Target, an attacin C-terminal domain-containing protein from Drosophila mojavensis (possibly a single domain of it): MEQIKGSAGANVTNNSISVNAAVNRNGHGLSVEHVQTRGSGSTTTVAGQANIFQNKNAEMNASAYHTHNRHLDTFGGGMDIKTATGHSATLGVNHVPKFNMTAVNASGSANLYTSPSGNLNVAATANAMRHTSGPFRGKSDMGYGLNMQYKF

Starting minibinder, 76 residues: DQSFNFDANELRELFRRARHFKKLSKKEFRRKAKEFERDLERLEREAARSKDPAAVLARIRALATYFAAILLRQLQ

Backbone model:
Amino acid sequence: MEQIKGSAGANVTNNSISVNAAVNRNGHGLSVEHVQTRGSGSTTTVAGQANIFQNKNAEMNASAYHTHNRHLDTFGGGMDIKTATGHSATLGVNHVPKFNMTAVNASGSANLYTSPSGNLNVAATANAMRHTSGPFRGKSDMGYGLNMQYKF
Amino acid sequence: DQSFNFDANELRELFRRARHFKKLSKKEFRRKAKEFERDLERLEREAARSKDPAAVLARIRALATYFAAILLRQLQ
């Protein structure tokens, strides 16, 4: 039997209280988070992920989630891949049954520079979203940019 | 960790600025990158002890913007 790893926590801020728990085994995981926000009610999210493959060149994962609050439910999921060279891409979908609202999204990141120290990384990023059903059907958005990260 | 994001409008401006920089040799660029890392670390320490950290963070963003332009020039 592969070893199961678990965690649990709570966080208190000026405006919210949250609790969470997660279990993971070999890159497959389930988690739950509950957040009570002052004046906004509560939100509960259950999420899962699975490792599809991992080798020296790349790692691919799939995920799914359900978020519930007093107004609506949202379901979503997708896939992500990350290469050893620092490139990544995601493809996802989310759906809100109350409005029959579905959106698909994609994003990518391409590593442009990594310093010899390994502490500085620069990547080109892109993202796109399109509503495929619901009140915003046919609406889309896209963006691109540059991300620079440094580890101290 | 420190992260700097440049949106599409900012990236277009970075490309415009980058055209005015000379393309550096690999050695020259490595020197510039080391200088950037040192300056960034110094400014981060300054921000941590500053009474006006927003002003120091603005300087950090300006430094990051400058280095981003240099890097983009090298990729052209």

The starting site has two parts. The binder's N-terminal strand pairs with the edge of target segment Y144 to F152, with helix 1 meeting it at Y144. Helices 2 and 3 cover a largely hydrophobic target face formed by L112, Y113, L120, V122, M148, Y150 and F152, beside a loop carrying S115 and S117.

All structures and outcomes here are computed predictions, plausible but untested by experiment. Each trial edits the template, the best design so far, and is compared with it.

## Trial 1

In F36Y+E41W+E44M+A64Y, the old F36 rests on target L120 and M148, E41 hydrogen-bonds to Y150, both glutamates touch F152, and A64 grazes M148. The predicted effect is strongly negative. The variant has no reliable placement, possibly because the larger rings crowd the interface.

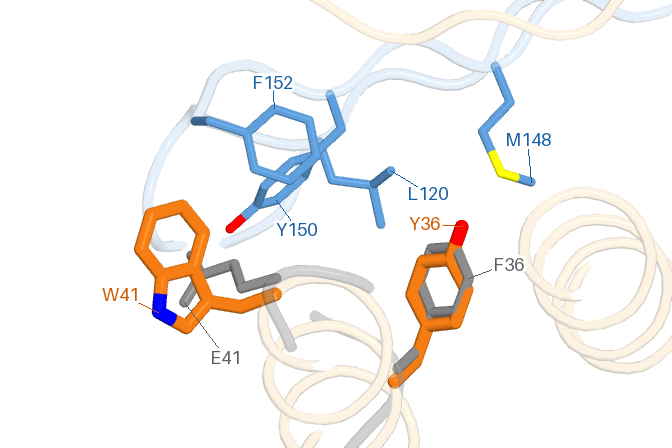
E41W+F36Y overlaid on the template's pose near target L120, M148, Y150 and F152, with old side chains gray, new ones orange and target residues blue. Dashes in these pictures mark polar contacts in a single prediction; only those that persist from model to model count as bonds in the text.

## Trial 2

Q2V+L40H+E44M+A68V changes three residues touching target F152, plus an alanine just within reach of L146 and M148. The set is predicted to be harmful. V68 meets target L146, but H40 loses F152, and binder F4 and E41 lose packing too. A polar histidine may suit this aromatic corner less well than leucine.

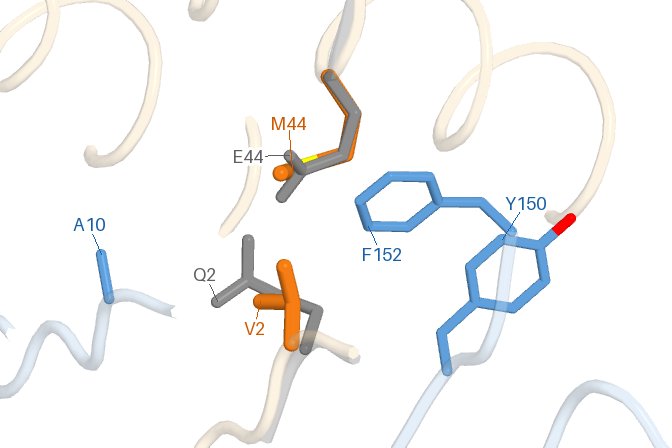
Q2V+E44M near target A10, Y150 and F152, with the template overlaid on the new pose.

## Trial 3

F4W+R12H+E37D+A64F alters two neighbors of target M148, F4 and A64, along with R12, which hydrogen-bonds to target Y144, and E37, which bonds to S115 and S117. It is predicted to be very harmful. No dependable complex emerges, so crowding at M148 and aspartate's shorter reach are only candidate causes.

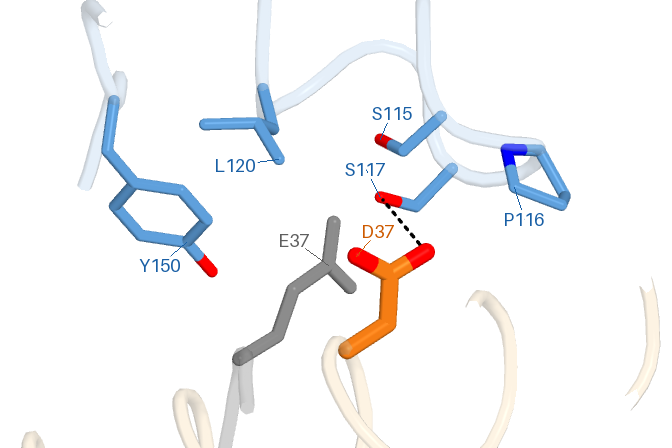
E37D beside target S115, S117, L120 and Y150.

## Trial 4

Before D1S+Q2M+A8Q+A68M, the first three residues lie against target K151, F152 and Y144 respectively, while A68 scarcely reaches L146 and M148. The predicted effect is positive, and this variant becomes the template.

M68 spans target V122, L146 and M148, plausibly filling hydrophobic space that alanine leaves empty. S1 hydrogen-bonds to target Q149, Q8 adds a bond to the Y144 backbone, and M2 keeps the earlier contacts. Binder R30 and L72 also reach target P116 and L146. The gain cannot be assigned to one edit.

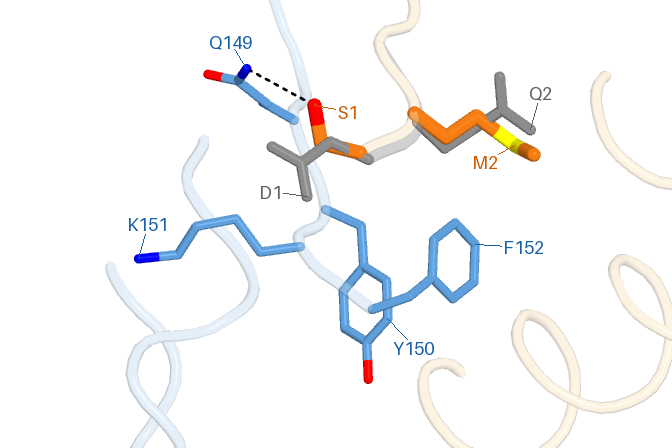
Q2M+D1S along target Q149, Y150, K151 and F152.

## Trial 5

L11V+E44K+A58L+T65D replaces L11, on target Y144 and L146, E44, on F152, and two residues without lasting contacts. The edits are predicted to be harmless but bring no gain, so the template stays. V11 and K44 retain those target partners, while L58 and D65 find none, which probably explains the tolerance.

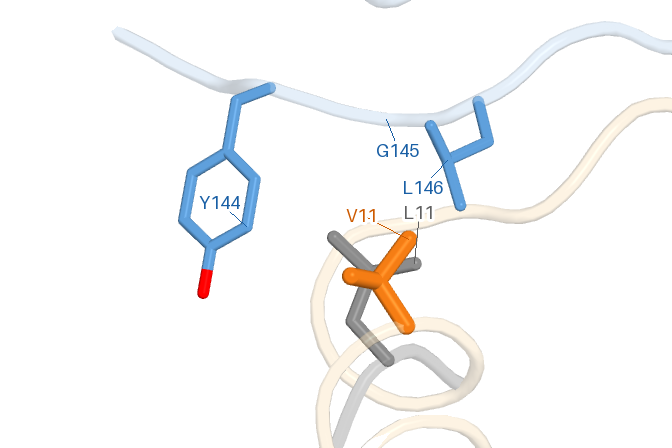
L11V near target Y144, G145 and L146, with the template overlaid on the new pose.

## Trial 6

In L14M+F36Y+E41V+M68E, the old L14 brushes target L146, E41 bonds to Y150, and F36 and M68 together cover L120, V122, L146 and M148. A large negative effect is predicted. Packing partners persist, but V41 cannot hydrogen-bond to target Y150, and E68 places a carboxylate among nonpolar side chains. Removing that charge from water is a likely cost.

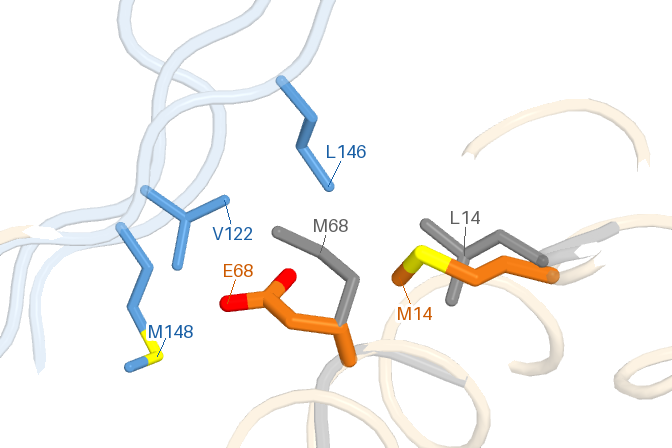
M68E+L14M near target V122, L146 and M148, with the template overlaid on the new pose.

## Trial 7

F36H+L40R+F67Y+L71M acts on the hydrophobic face, where F36 and F67 meet target L120, L40 meets Y150 and F152, and L71 meets Y113 and V122. The combination is predicted to be very harmful. Its position on the target is uncertain; added polarity may disrupt the interface or the binder's own core.

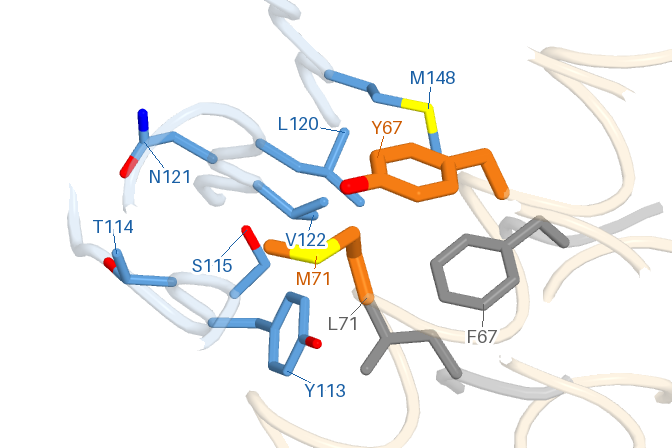
L71M+F67Y overlaid on the template's pose near target Y113, L120, V122 and M148.

## Trial 8

F6V+F29L+E37Q+L40Q exchanges the rings on target L146 and Y113, the carboxylate at S115 and S117, and the leucine on Y150 and F152. The predicted effect is strongly negative. The complex is too uncertain to read contacts from, though reduced hydrophobic surface is a reasonable explanation.

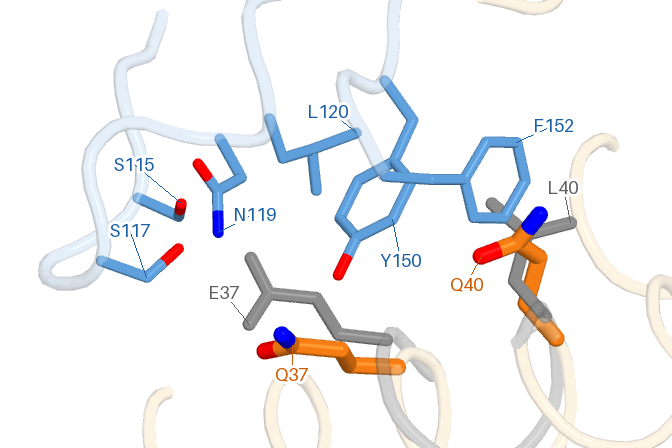
E37Q+L40Q overlaid on the template's pose near target S115, S117, Y150 and F152.

## Trial 9

M2Q+E37D+L40I+F67L edits residues contacting target F152, the serine loop, Y150 and L120, respectively. These mostly conservative edits are predicted to be very harmful, and no clear binding arrangement results. Since the starting design accommodates Q2, altered length and shape at the helical positions are the likelier cause.

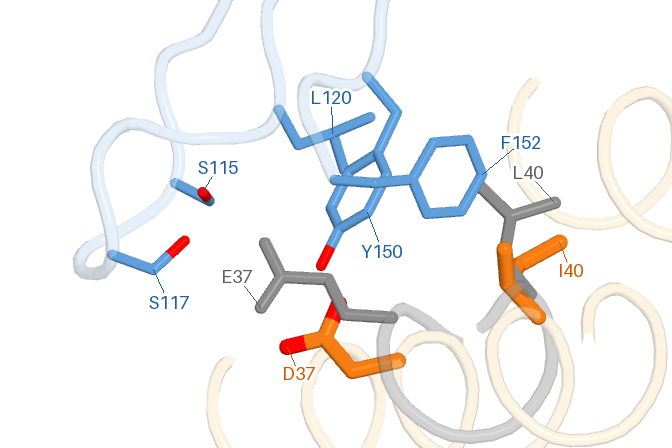
E37D+L40I overlaid on the template's pose near target S115, S117, L120, Y150 and F152.

## Trial 10

In Q8H+L11D+R30Y+A64Y, the old Q8 and L11 sit against target Y144, R30 touches P116, and A64 skims M148. The predicted effect is again strongly negative, with no trustworthy placement. Charge at position 11 could be responsible, as could bulk at 64, where every aromatic replacement accompanies a large loss.

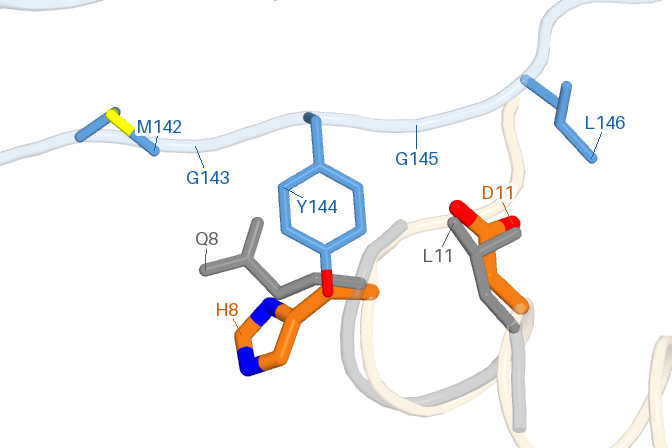
Q8H+L11D beside target M142 through L146.

## Trial 11

S3N+F6Y+D7S+A33E changes S3, bonded to target N147, F6, lying on L146, and two residues marginally touching Y144 and Y113. The predicted effect is neutral, and the template stays. N3 adds a hydrogen bond to target Q149, and E33 bonds to Y113 and S115. However, binder E37 loses both serine bonds and Y6 loses its packing against target L146, so gains and losses may cancel.

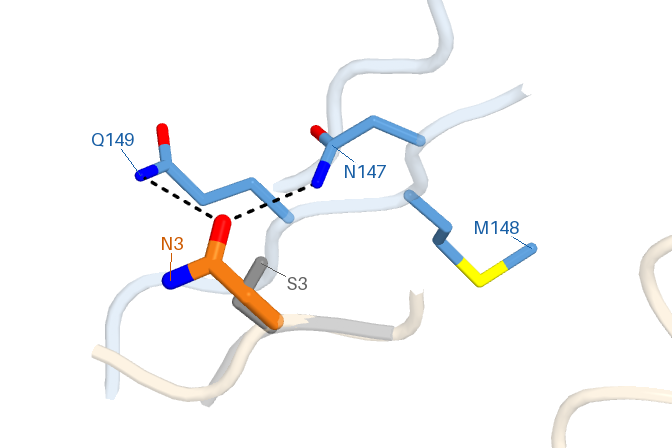
S3N beside target N147, M148 and Q149.

## Trial 12

M2W+E37Y+M68Y+L71Y puts aromatic rings where M2 meets target F152, E37 meets the serine loop, and M68 and L71 share V122. This is predicted to be very harmful. The binder cannot be placed with confidence, perhaps because rigid rings fit poorly where more flexible side chains sit in the template.

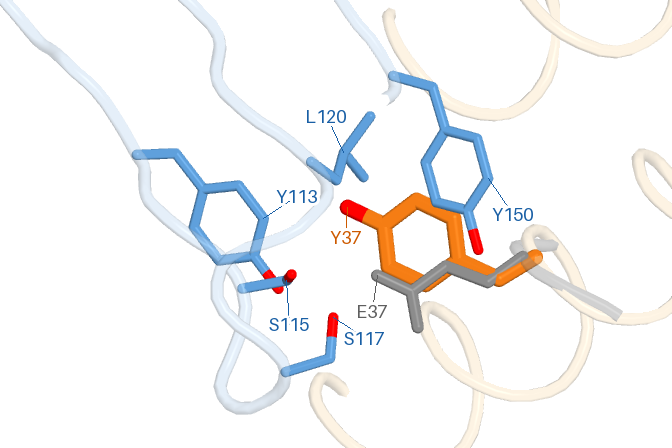
E37Y overlaid on the template's pose near target Y113, S115, S117, L120 and Y150.

## Trial 13

N5D+F29I+E44P+L75A replaces N5, bonded to target N147, and residues resting on Y113, F152 and L112. The set is predicted to be harmless, without displacing the template. D5 keeps its bond and adds target N11, while the binder strand gains backbone bonds to target A8, A10 and V12. Packing fades at the other three edited positions, which may offset this second strand pairing.

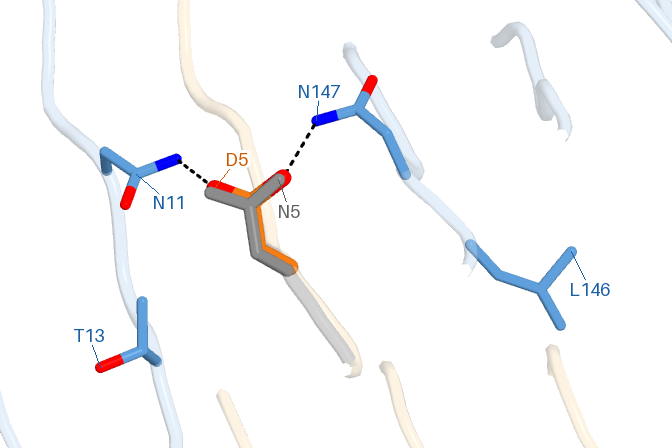
N5D near target N11, T13, L146 and N147, with the template overlaid on the new pose.

## Trial 14

In S1Q+Q8E+E37L+Y66D, the first three old residues hydrogen-bond to target Q149, Y144 and the serine loop, and Y66 has no stable partner. The predicted effect is negative. Q1 and E8 keep their bonds, whereas L37 lies against target L120 and Y150 without bonding to either serine. Binder R30 also leaves target P116, suggesting a looser hold on that loop.

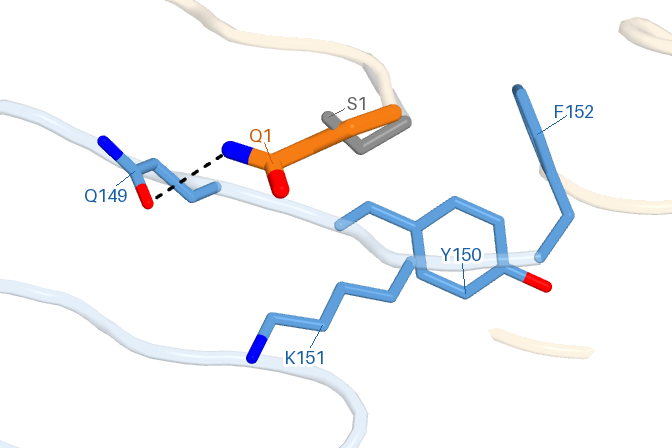
S1Q beside target Q149, Y150, K151 and F152.

## Trial 15

E10D+E41D+E44G+A58Y changes two residues without lasting contacts, E10 and A58, and two touching target F152, of which E41 also bonds to Y150. The edits are predicted to be very helpful, and all four enter the template.

Y58 lies against target V12 and I17 and hydrogen-bonds to the S16 backbone. D41 keeps the Y150 bond, D10 and G44 make only faint contacts, and the binder strand pairs with target A8 and A10. Similar pairing brings no net gain in trial 13, and L58 finds no partner in trial 5. Tyrosine's long ring and hydroxyl are therefore plausible contributors, although the edit is not isolated.

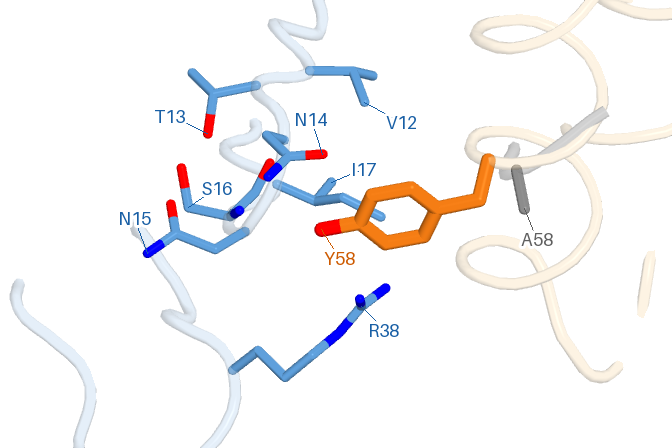
A58Y near target V12 through I17 and R38, with the previous template overlaid on the new pose.

## Trial 16

L11I+R61N+F67Y+L71F edits L11, on target Y144 to L146, R61, now on V12 to N14, F67, on L120, and L71, on Y113 and V122. A large negative effect is predicted. The binder sits differently: I11 moves to target S16 and I17, F71 lies over V122, L146 and M148, and N61 and Y67 disengage. The original side chains may together set its orientation.

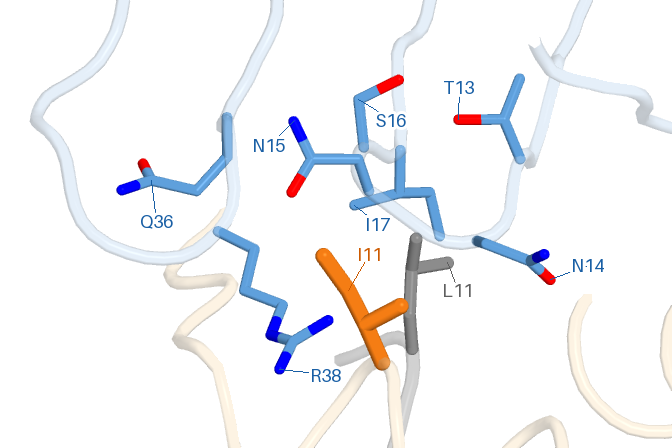
L11I near target T13 through I17, with the template overlaid on the new pose.

## Trial 17

In L14Y+E37D+A54R+Y58R, the old L14 and A54 graze target L146 and I17, E37 holds the serine loop, and Y58 covers V12 and I17. The variant's edits are predicted to be very harmful. D37 keeps both serine bonds but loses target L120 and Y150, and the other new residues make no lasting contact. Lost packing in both regions probably contributes.

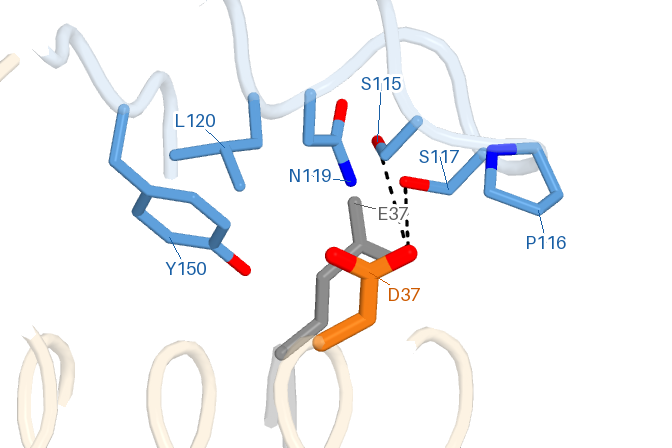
E37D beside target S115, S117, L120 and Y150.

## Trial 18

S3Q+D7S+F15K+Y58R changes S3, paired with target A10 and V12, and Y58, on V12 and I17; D7 and F15 have little or no target contact. The predicted effect is strongly negative. Q3 bonds to target N147 instead, and R58 again has no partner. Both Y58R variants lose contact with the target's N-terminal region, which implicates that edit, though K15 might also disturb the binder's fold.

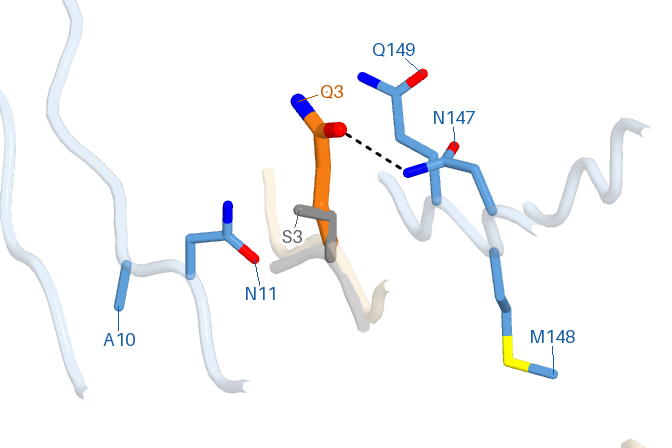
S3Q near target A10, N11, N147, M148 and Q149.

## Trial 19

Before S1L+F6I+Q8L+F29L, binder S1 pairs with target A8 and A10, F6 with L146 and Q8 with Y144, while F29 rests on Y113. The edits are predicted to be very harmful. I6 now pairs with target M148 and L8 with L146, and L1 and L29 make only glancing contacts. The strand appears to slip by two residues, suggesting that side chains help fix its register.

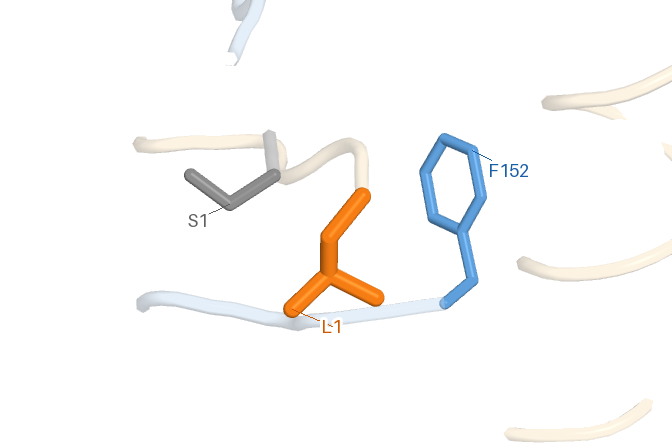
S1L near target F152, with the template overlaid on the new pose.

## Resulting design

The best design comes from trial 15 and carries D1S+Q2M+A8Q+A68M together with E10D+E41D+E44G+A58Y. It is predicted to be far better than the start, and its interface is modelled with confidence.

Final sequence: SMSFNFDQNDLRELFRRARHFKKLSKKEFRRKAKEFERDLDRLGREAARSKDPAAVLYRIRALATYFMAILLRQLQ

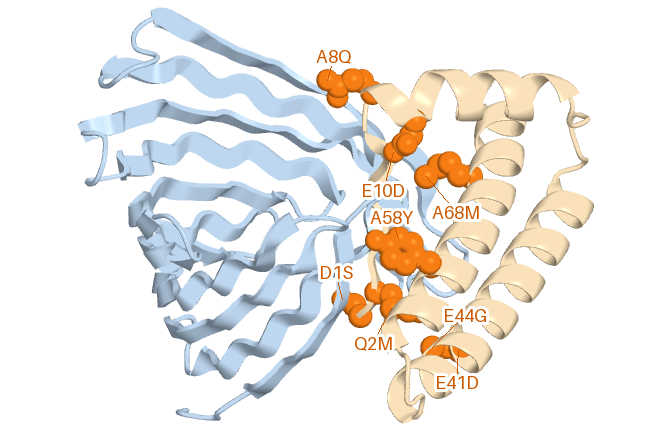
The final complex, with the target pale blue, the binder pale orange and side chains that differ from the start as orange spheres.

## What the target favors

Because edits always come in groups, preferences at single positions are inferences. The predictions favor a binder strand that pairs on both sides, with target A8 to V12 and L146 to Y150. Small polar residues at binder positions 1, 3 and 5, phenylalanines at 4 and 6, and a Q8 that bonds to the target Y144 backbone suit this arrangement.

On the helices, they favor nonpolar side chains at binder positions 11, 36, 40, 67, 68 and 71, with flexible M68 reaching across target V122, L146 and M148. Glutamate at 37 combines bonds to the target's serine loop with packing against L120 and Y150, and either acidic residue at 41 can bond to Y150. Binder Y58, flanked by L57 and R61, extends the interface onto target V12 to I17. Binder position 44 tolerates varied side chains.

The predictions disfavor charged or polar replacements within the hydrophobic face, aromatic rings at 64 or 68, shortening or neutralizing E37, arginine at 58, and combinations that shift the strand's register.